# A minibinder against an archaeal Mrr domain protein

The target is a type IV restriction endonuclease Mrr domain-containing protein from a Candidatus Bathyarchaeota archaeon, possibly a single domain of it.

Target sequence: MTVQRQILVSLLKLSKQGAFQKELLSKDARVPKGIANEILKKLCQDGICHQKKGIVEATPAQRIKAAVHAIQLGADFERVCNFLEWKEFESLAAEGFKANDYSVKSNFHFTYLGKRWEIDLVASSRPLVICVDCKHWHRGWSKAAIVKTVELQIKRTSALADAFPSVCEKIGLETWKNALFVPTVLSLTQGPFKFHNRVPVVPILKLQNFLNELPANTHLLTRFSIKTTSERQKLTKYLH

Starting binder sequence: MYVPFLIRAGNERYFIEAERRPGESDEEFYRRVAREVAEELGLDRDTEIQIFNRGADEPLIAATLEELLR

Computed backbone of the complex, before any changes:
């Protein structure tokens, strides 16, 4: 376990720039060459990486699998995330939501009132729709940057709520008659504020705790509530 | 013929398909739909309510529930 964790972290570090010589893996991880080669063989069998002629490669999808496994084995979450590109950070965040039983749409695009919108993650678990902006900021969190980020996420979430009838099928909500849309910012590290305008700014390390507490605490947050019905539906109820 | 509306009141969105009653003018129709939804949602009398044709950027009516009850 500890040795496998060390190899996975080194795999992420070394593969950040692309393909690398497998001998660097044992050296970087400080693991004997024979043991590193056995673990590498198993990781390739599990689809976490591949090797050809002594060169090791990992695709973005494989790097996310490696990151998830390293974290499950106890690797430092922030360190693992620092070896990821920003798109990989979004993918890892999506896996975090899925592990908490949310259905996730990544890079969700929609048009409303002639304007094109994009939301990094739309995570849903009835009746919640969490609209997430992923910020891979390593440093330089400013109050102005947080304010701008939160204000834009509020606008995106409001637009998605307004567009609900036209987008509900695309995000898997076609049977929902009501929903709460919650704008959220997910960051790599803890910023200076946990909330701005009652919009949570959640470090990825705290995602599970946030999701565990969210259903009981939505009343404290900025949110958009939707409900649907028809006059025809009311008449149908009387005819049953 | 059912007309698809969006009613906005603050952070609340209500999506309803509603049918004009015989002899209703446009304004009577829109006011009735907005009023009925506001009452169903239990809104305060002073809450501003906007009713839109679904997909429109301007409201058909913007009024408080108190104004709609007149």
């Amino acid at each position: 376990m500890t040795v496998q964790r060390q190899i996975l972290v080194s795999l992420l570090k070394l593969s950040k720039q692309g393909a690398f010589q497998k001998e660097l893996l044992s050296k970087d991880a400080r693991v004997p060459k024979g043991i590193a080669n056995e673990i590498l063989k198993k990781l390739c069998q599990d689809g976490i990486c591949h090797q050809k002629k002594g060169i090791v490669e990992a695709t973005p999808a494989q790097r996310i699998k490696a990151a998830v496994h390293a974290i499950q084995l106890g690797a430092d979450f922030e360190r693992v995330c620092n070896f990821l590109e920003w798109k990989e950070f979004e993918s890892l965040a999506a896996e975090g939501f899925k592990a908490n039983d949310y259905s996730v749409k990544s890079n969700f695009h929609f048009t409303y009132l002639g304007k094109r919108w994009e939301i990094d993650l739309v995570a849903s678990s009835r009746p919640l729709v969490i609209c997430v902006d992923c910020k891979h900021w390593h440093r330089g969190w400013s109050k102005a940057a947080i304010v701008k980020t939160v204000e834009l996420q509020i606008k995106r979430t409001s637009a998605l709520a307004d567009a609900f009838p036209s987008v509900c099928e695309k995000i898997g909500l076609e049977t929902w008659k009501n929903a709460l849309f919650v704008p959220t910012v997910l960051s790599l590290t803890q910023g200076p504020f946990k909330f701005h305008n009652r919009v949570p700014v959640v470090p990825i390390l705290k995602l599970q705790n946030f999701l565990n507490e969210l259903p009981a605490n939505t009343h404290l947050l900025t949110r958009f509530s939707i409900k649907t019905t028809s006059e025809r539906q009311k008449l149908t109820k009387y005819l049953h | 013929m059912y007309v698809p509306f969006l009613i906005r009141a603050g952070n609340e969105r209500y999506f309803i398909e509603a049918e004009r009653r015989p002899g209703e003018s446009d304004e009577e129709f829109y006011r009735r739909v907005a009023r009925e939804v506001a009452e169903e949602l239990g809104l305060d009398r002073d809450t501003e309510i906007q009713i839109f044709n679904r997909g429109a950027d301007e409201p058909l009516i913007a009024a408080t529930l108190e104004e709609l009850l007149r």

The site centres on a target strand running from F224 to S230. Nearby lie the helical residues S158, D162, F164 and P165, a charged patch of E231, R232 and K234, and a loop bearing L113. The binder has 70 residues, so every residue numbered above 100 belongs to the target.

The binder's second strand pairs with the target strand through backbone hydrogen bonds. Its first helix faces the charged patch, and a later loop reaches P165 and L113.

All structures and binding effects here are computed, not measured. Each variant makes one swap in the baseline, the best design so far.

## Loops around the interface

Swapping Y to K at position 2 gives a predicted loss. In the binder's opening loop, Y2 lies against target E231 and R232 and hydrogen-bonds to the R232 backbone. Lysine keeps only the packing with R232. Binder E17 and E19 also lose their backbone bonds to E231, and Y14 leaves T229, suggesting that the ring helps seat this end of the paired strand. Y2 stays.

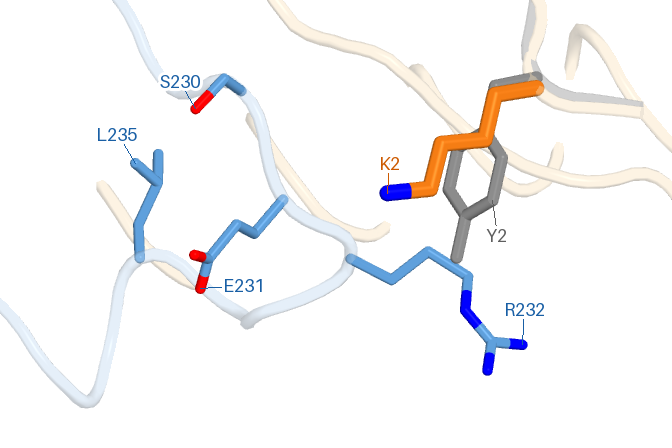
Y to K at position 2 near target S230, E231, R232 and L235, with the old side chain gray, the new one orange and target residues blue. Each close-up shows one of several predicted models, with close polar atoms joined by dashes; the text counts only contacts that most of the models share.

With A to W at position 56, predicted affinity is lower. This loop alanine only grazes target L113, and the much larger tryptophan does no more. The added bulk finds no new partner, though the contacts do not explain the loss itself.

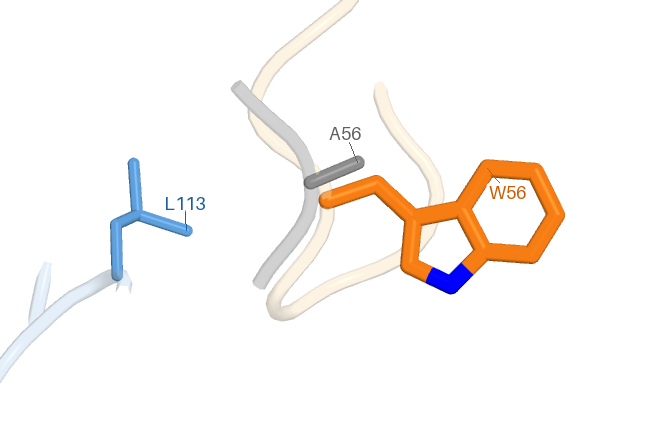
A to W at position 56, beside target L113.

L to V at position 43 is predicted to improve binding. Neither side chain makes a lasting contact with the target from this loop, but binder R13 now packs against its salt-bridge partner, D162. The shorter, branched valine may adjust how the binder settles, which would make the effect indirect. V43 enters the baseline.

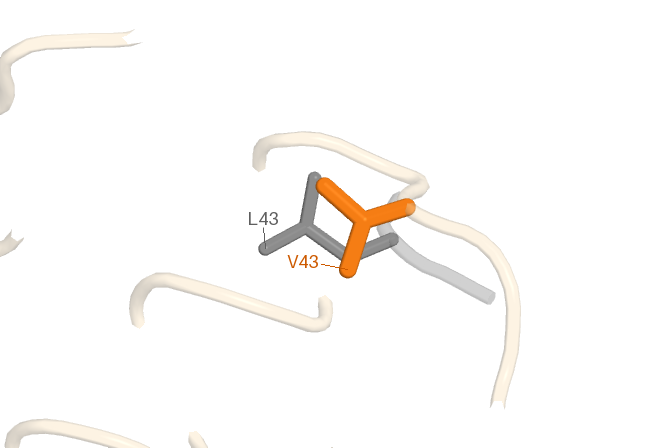
L to V at position 43, with no target residue close enough to be drawn.

## The paired strand and the loop before it

Predicted affinity increases with F to H at position 15. On the binder's second strand, phenylalanine rests against target D162, F164, P165, I226 and T228. Histidine gives up F164 and I226, keeps the rest along with the backbone pairing to K227 and T229, and adds a hydrogen bond to the backbone of A161. Elsewhere, binder L6 picks up contact with D162 and L41 with K227, while R13 shifts its packing from D162 to A161.

A compact, polar ring seems to suit a spot bordered by an acidic side chain and an accessible backbone. H15 joins V43 in the baseline.

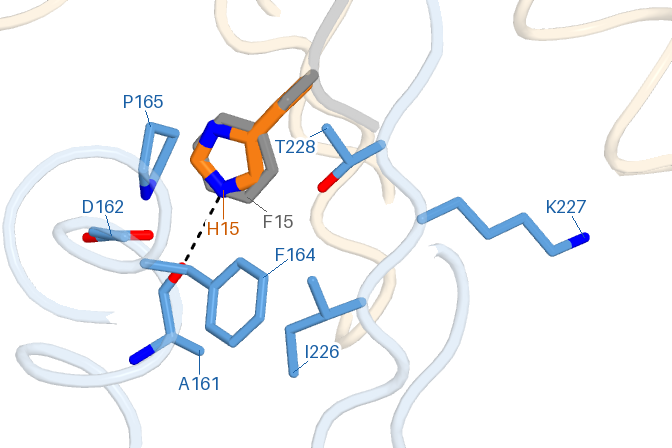
F to H at position 15, among target A161, D162, F164, P165, I226, K227 and T228.

N to F at position 11 is predicted to be deleterious. Just before the paired strand, N11 hydrogen-bonds to the backbone of target R223 and leans on F224. Phenylalanine keeps F224 and the backbone pairing with S225, and also reaches T222, but the bond to R223 is gone. The extra packing apparently cannot replace that polar contact, and N11 is retained.

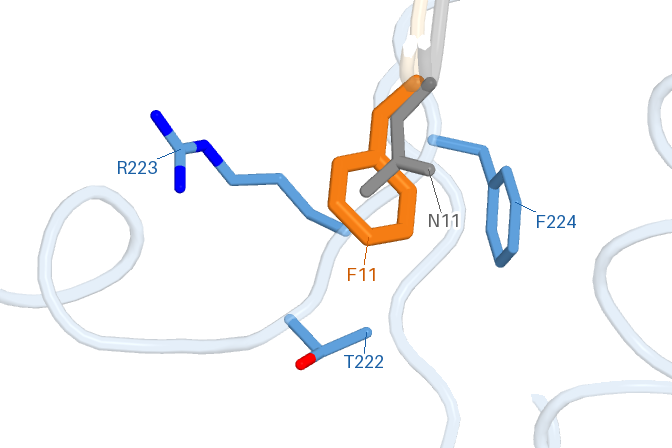
N to F at position 11, with target T222, R223 and F224.

## The flanking loop and helix

A large predicted loss follows A to F at position 56. Like alanine, phenylalanine merely brushes target L113, so the contacts leave the size of the drop unexplained. Taken with tryptophan, it suggests that this loop position accommodates aromatic rings poorly.

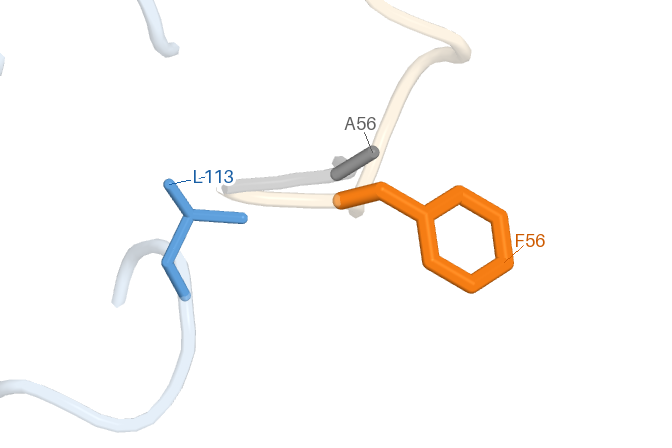
A to F at position 56, beside target L113.

R to D at position 54 is predicted to impair binding severely. The long arginine reaches from the binder loop to target P165, whereas the short aspartate holds no target contact. The salt bridge from binder E40 to K234 also disappears. Length and charge change together, so either could be responsible, and R54 stays.

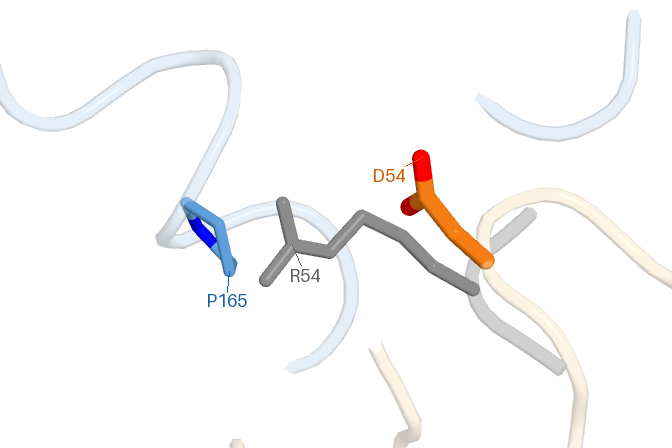
R to D at position 54, near target P165.

For E to Y at position 40, predicted affinity is much lower. E40, on the binder's helix, forms a salt bridge with target K234. Uncharged tyrosine loses that link and makes only glancing contact with K227. Removing a complementary charge is the likely cost, and the baseline keeps its glutamate.

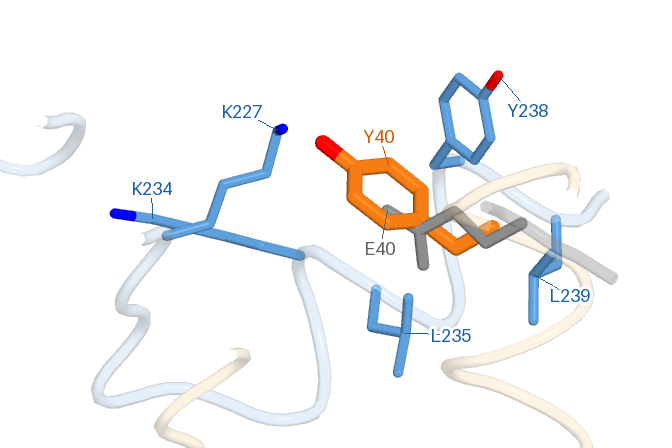
E to Y at position 40, with target K227, K234, L235, Y238 and L239.

Swapping D to L at position 57 decreases predicted affinity. Both loop residues sit against target L113, so matching leucine with leucine brings no new partner. The bridge between E40 and K234 is lost as well, which may point to an indirect shift in how the binder sits. D57 remains.

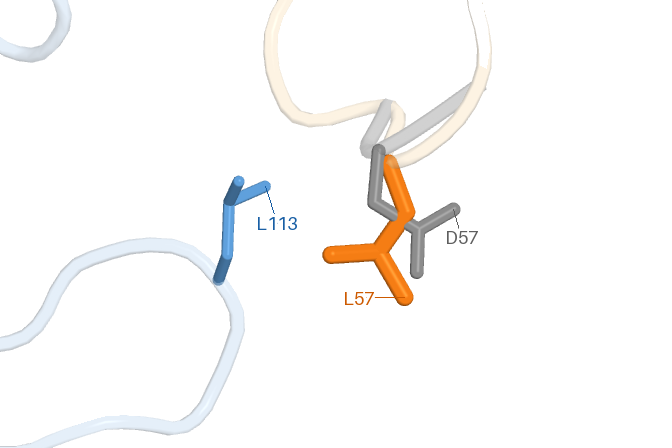
D to L at position 57, beside target L113.

A to P at position 56 is predicted to be strongly deleterious. The faint contact with target L113 vanishes, and binder R54 comes away from P165. Proline restricts the backbone and lacks an amide hydrogen, so it plausibly reshapes the loop that positions R54.

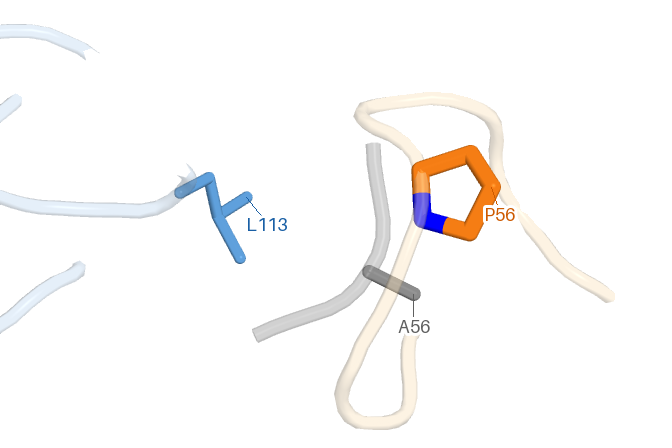
A to P at position 56, with target L113.

## Along the strand and across to L113

With H to Y at position 15, predicted affinity decreases sharply. Tyrosine keeps the strand pairing, hydrogen-bonds to the backbone of target D162 as well as A161, and packs against F164 and I226 in place of D162. Its neighbours, however, lose ground: binder L6 leaves D162, L41 leaves K227, and E12 drops its hydrogen bond to S225.

The longer ring may gain its own contacts by displacing the rest of the interface. That would fit histidine, the smallest of the rings tried here, also outperforming phenylalanine. H15 is kept.

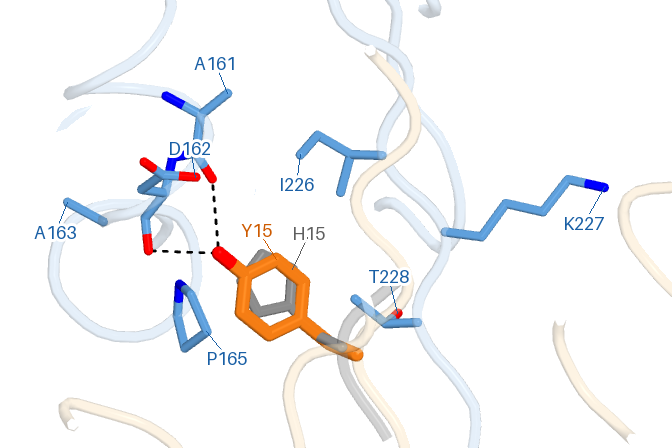
H to Y at position 15, among target A161, D162, A163, P165, I226, K227 and T228.

A to E at position 56 is predicted to be neutral. Glutamate skims target L113 just as alanine does. A flexible, charged side chain can probably turn toward solvent without disturbing the loop. The baseline keeps alanine.

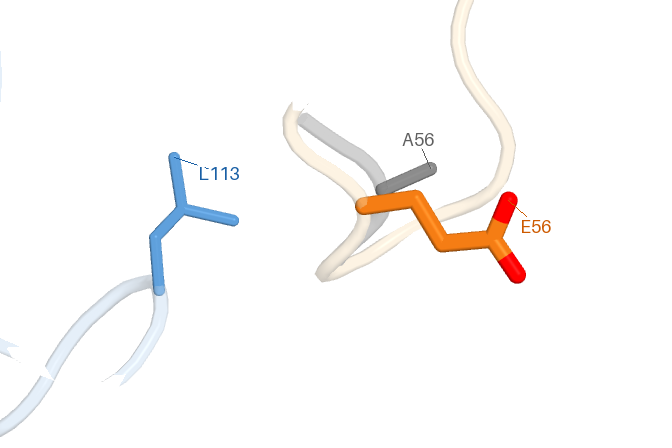
A to E at position 56, beside target L113.

N to M at position 11 brings a large predicted loss. Methionine preserves the backbone pairing with target S225, but only rests against R223 and no longer meets F224. The bridge from E40 to K234 goes too. Both hydrophobic replacements lose the hydrogen bond to R223, supporting the inference that asparagine's amide matters here.

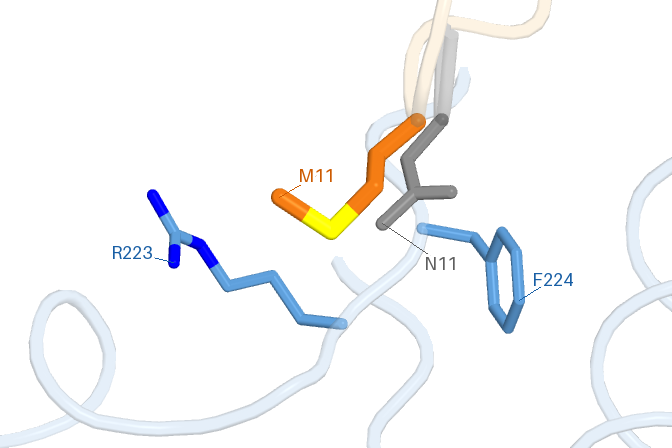
N to M at position 11, with target R223 and F224.

Predicted affinity is far lower after A to Q at position 18. At the end of the paired strand, alanine fits against target E231. Glutamine loses that contact, binder Y2 also leaves E231, and the backbone bonds from E17 and E19 to E231 break. There is probably too little room for the longer side chain, and A18 stays.

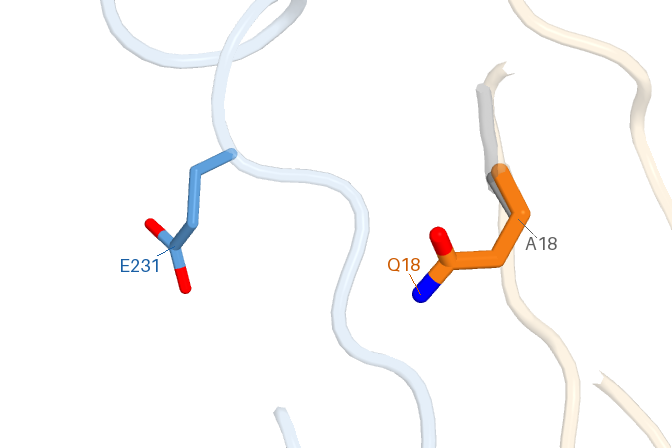
A to Q at position 18, near target E231.

A to G at position 56 leaves predicted affinity about the same. Contact with target L113 remains marginal, and binder L41 loses its packing with K227 at no evident cost. Alanine's methyl group seems to contribute little, and the baseline is unchanged.

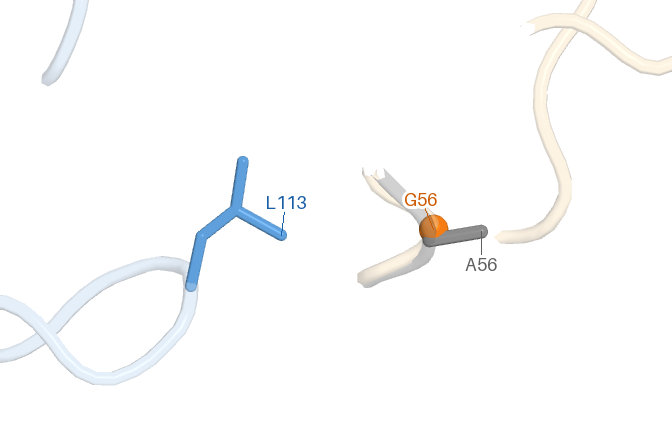
A to G at position 56, beside target L113.

## The whole interface

The best design carries L to V at position 43 and F to H at position 15. Its predicted affinity is much higher than that of the starting binder, and its interface is modelled with confidence.

Final binder sequence: MYVPFLIRAGNERYHIEAERRPGESDEEFYRRVAREVAEELGVDRDTEIQIFNRGADEPLIAATLEELLR

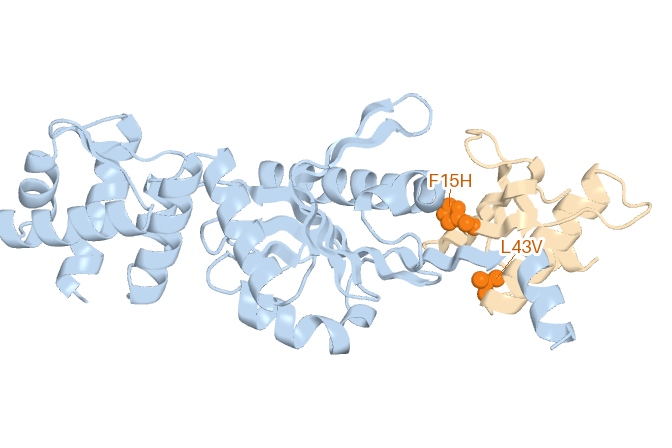
The final complex, with the target pale blue, the binder pale orange and the changed side chains, H15 and V43, as orange spheres.

The predictions favor a binder whose residues 11 to 17 pair backbone to backbone with target S225, K227, T229 and E231. Along this edge they prefer a hydrogen-bonding asparagine at 11, a compact polar histidine at 15 and a small alanine at 18, with tyrosine at 2 alongside. Binder R8 and R13 complement target D162, and R32 complements E231, though no swap tests these arginines.

Around the strand, the predictions favor an acidic residue at 40 facing K234, a long arginine at 54 reaching P165, aspartate over leucine at 57, and valine over leucine at 43, away from direct contact. Position 56 accepts alanine, glycine or glutamate. The choices predicted to impair binding, and so to avoid, include aromatics or proline at 56, hydrophobic replacements at 11, tyrosine at 15 or 40, lysine at 2, aspartate at 54 and a longer side chain at 18.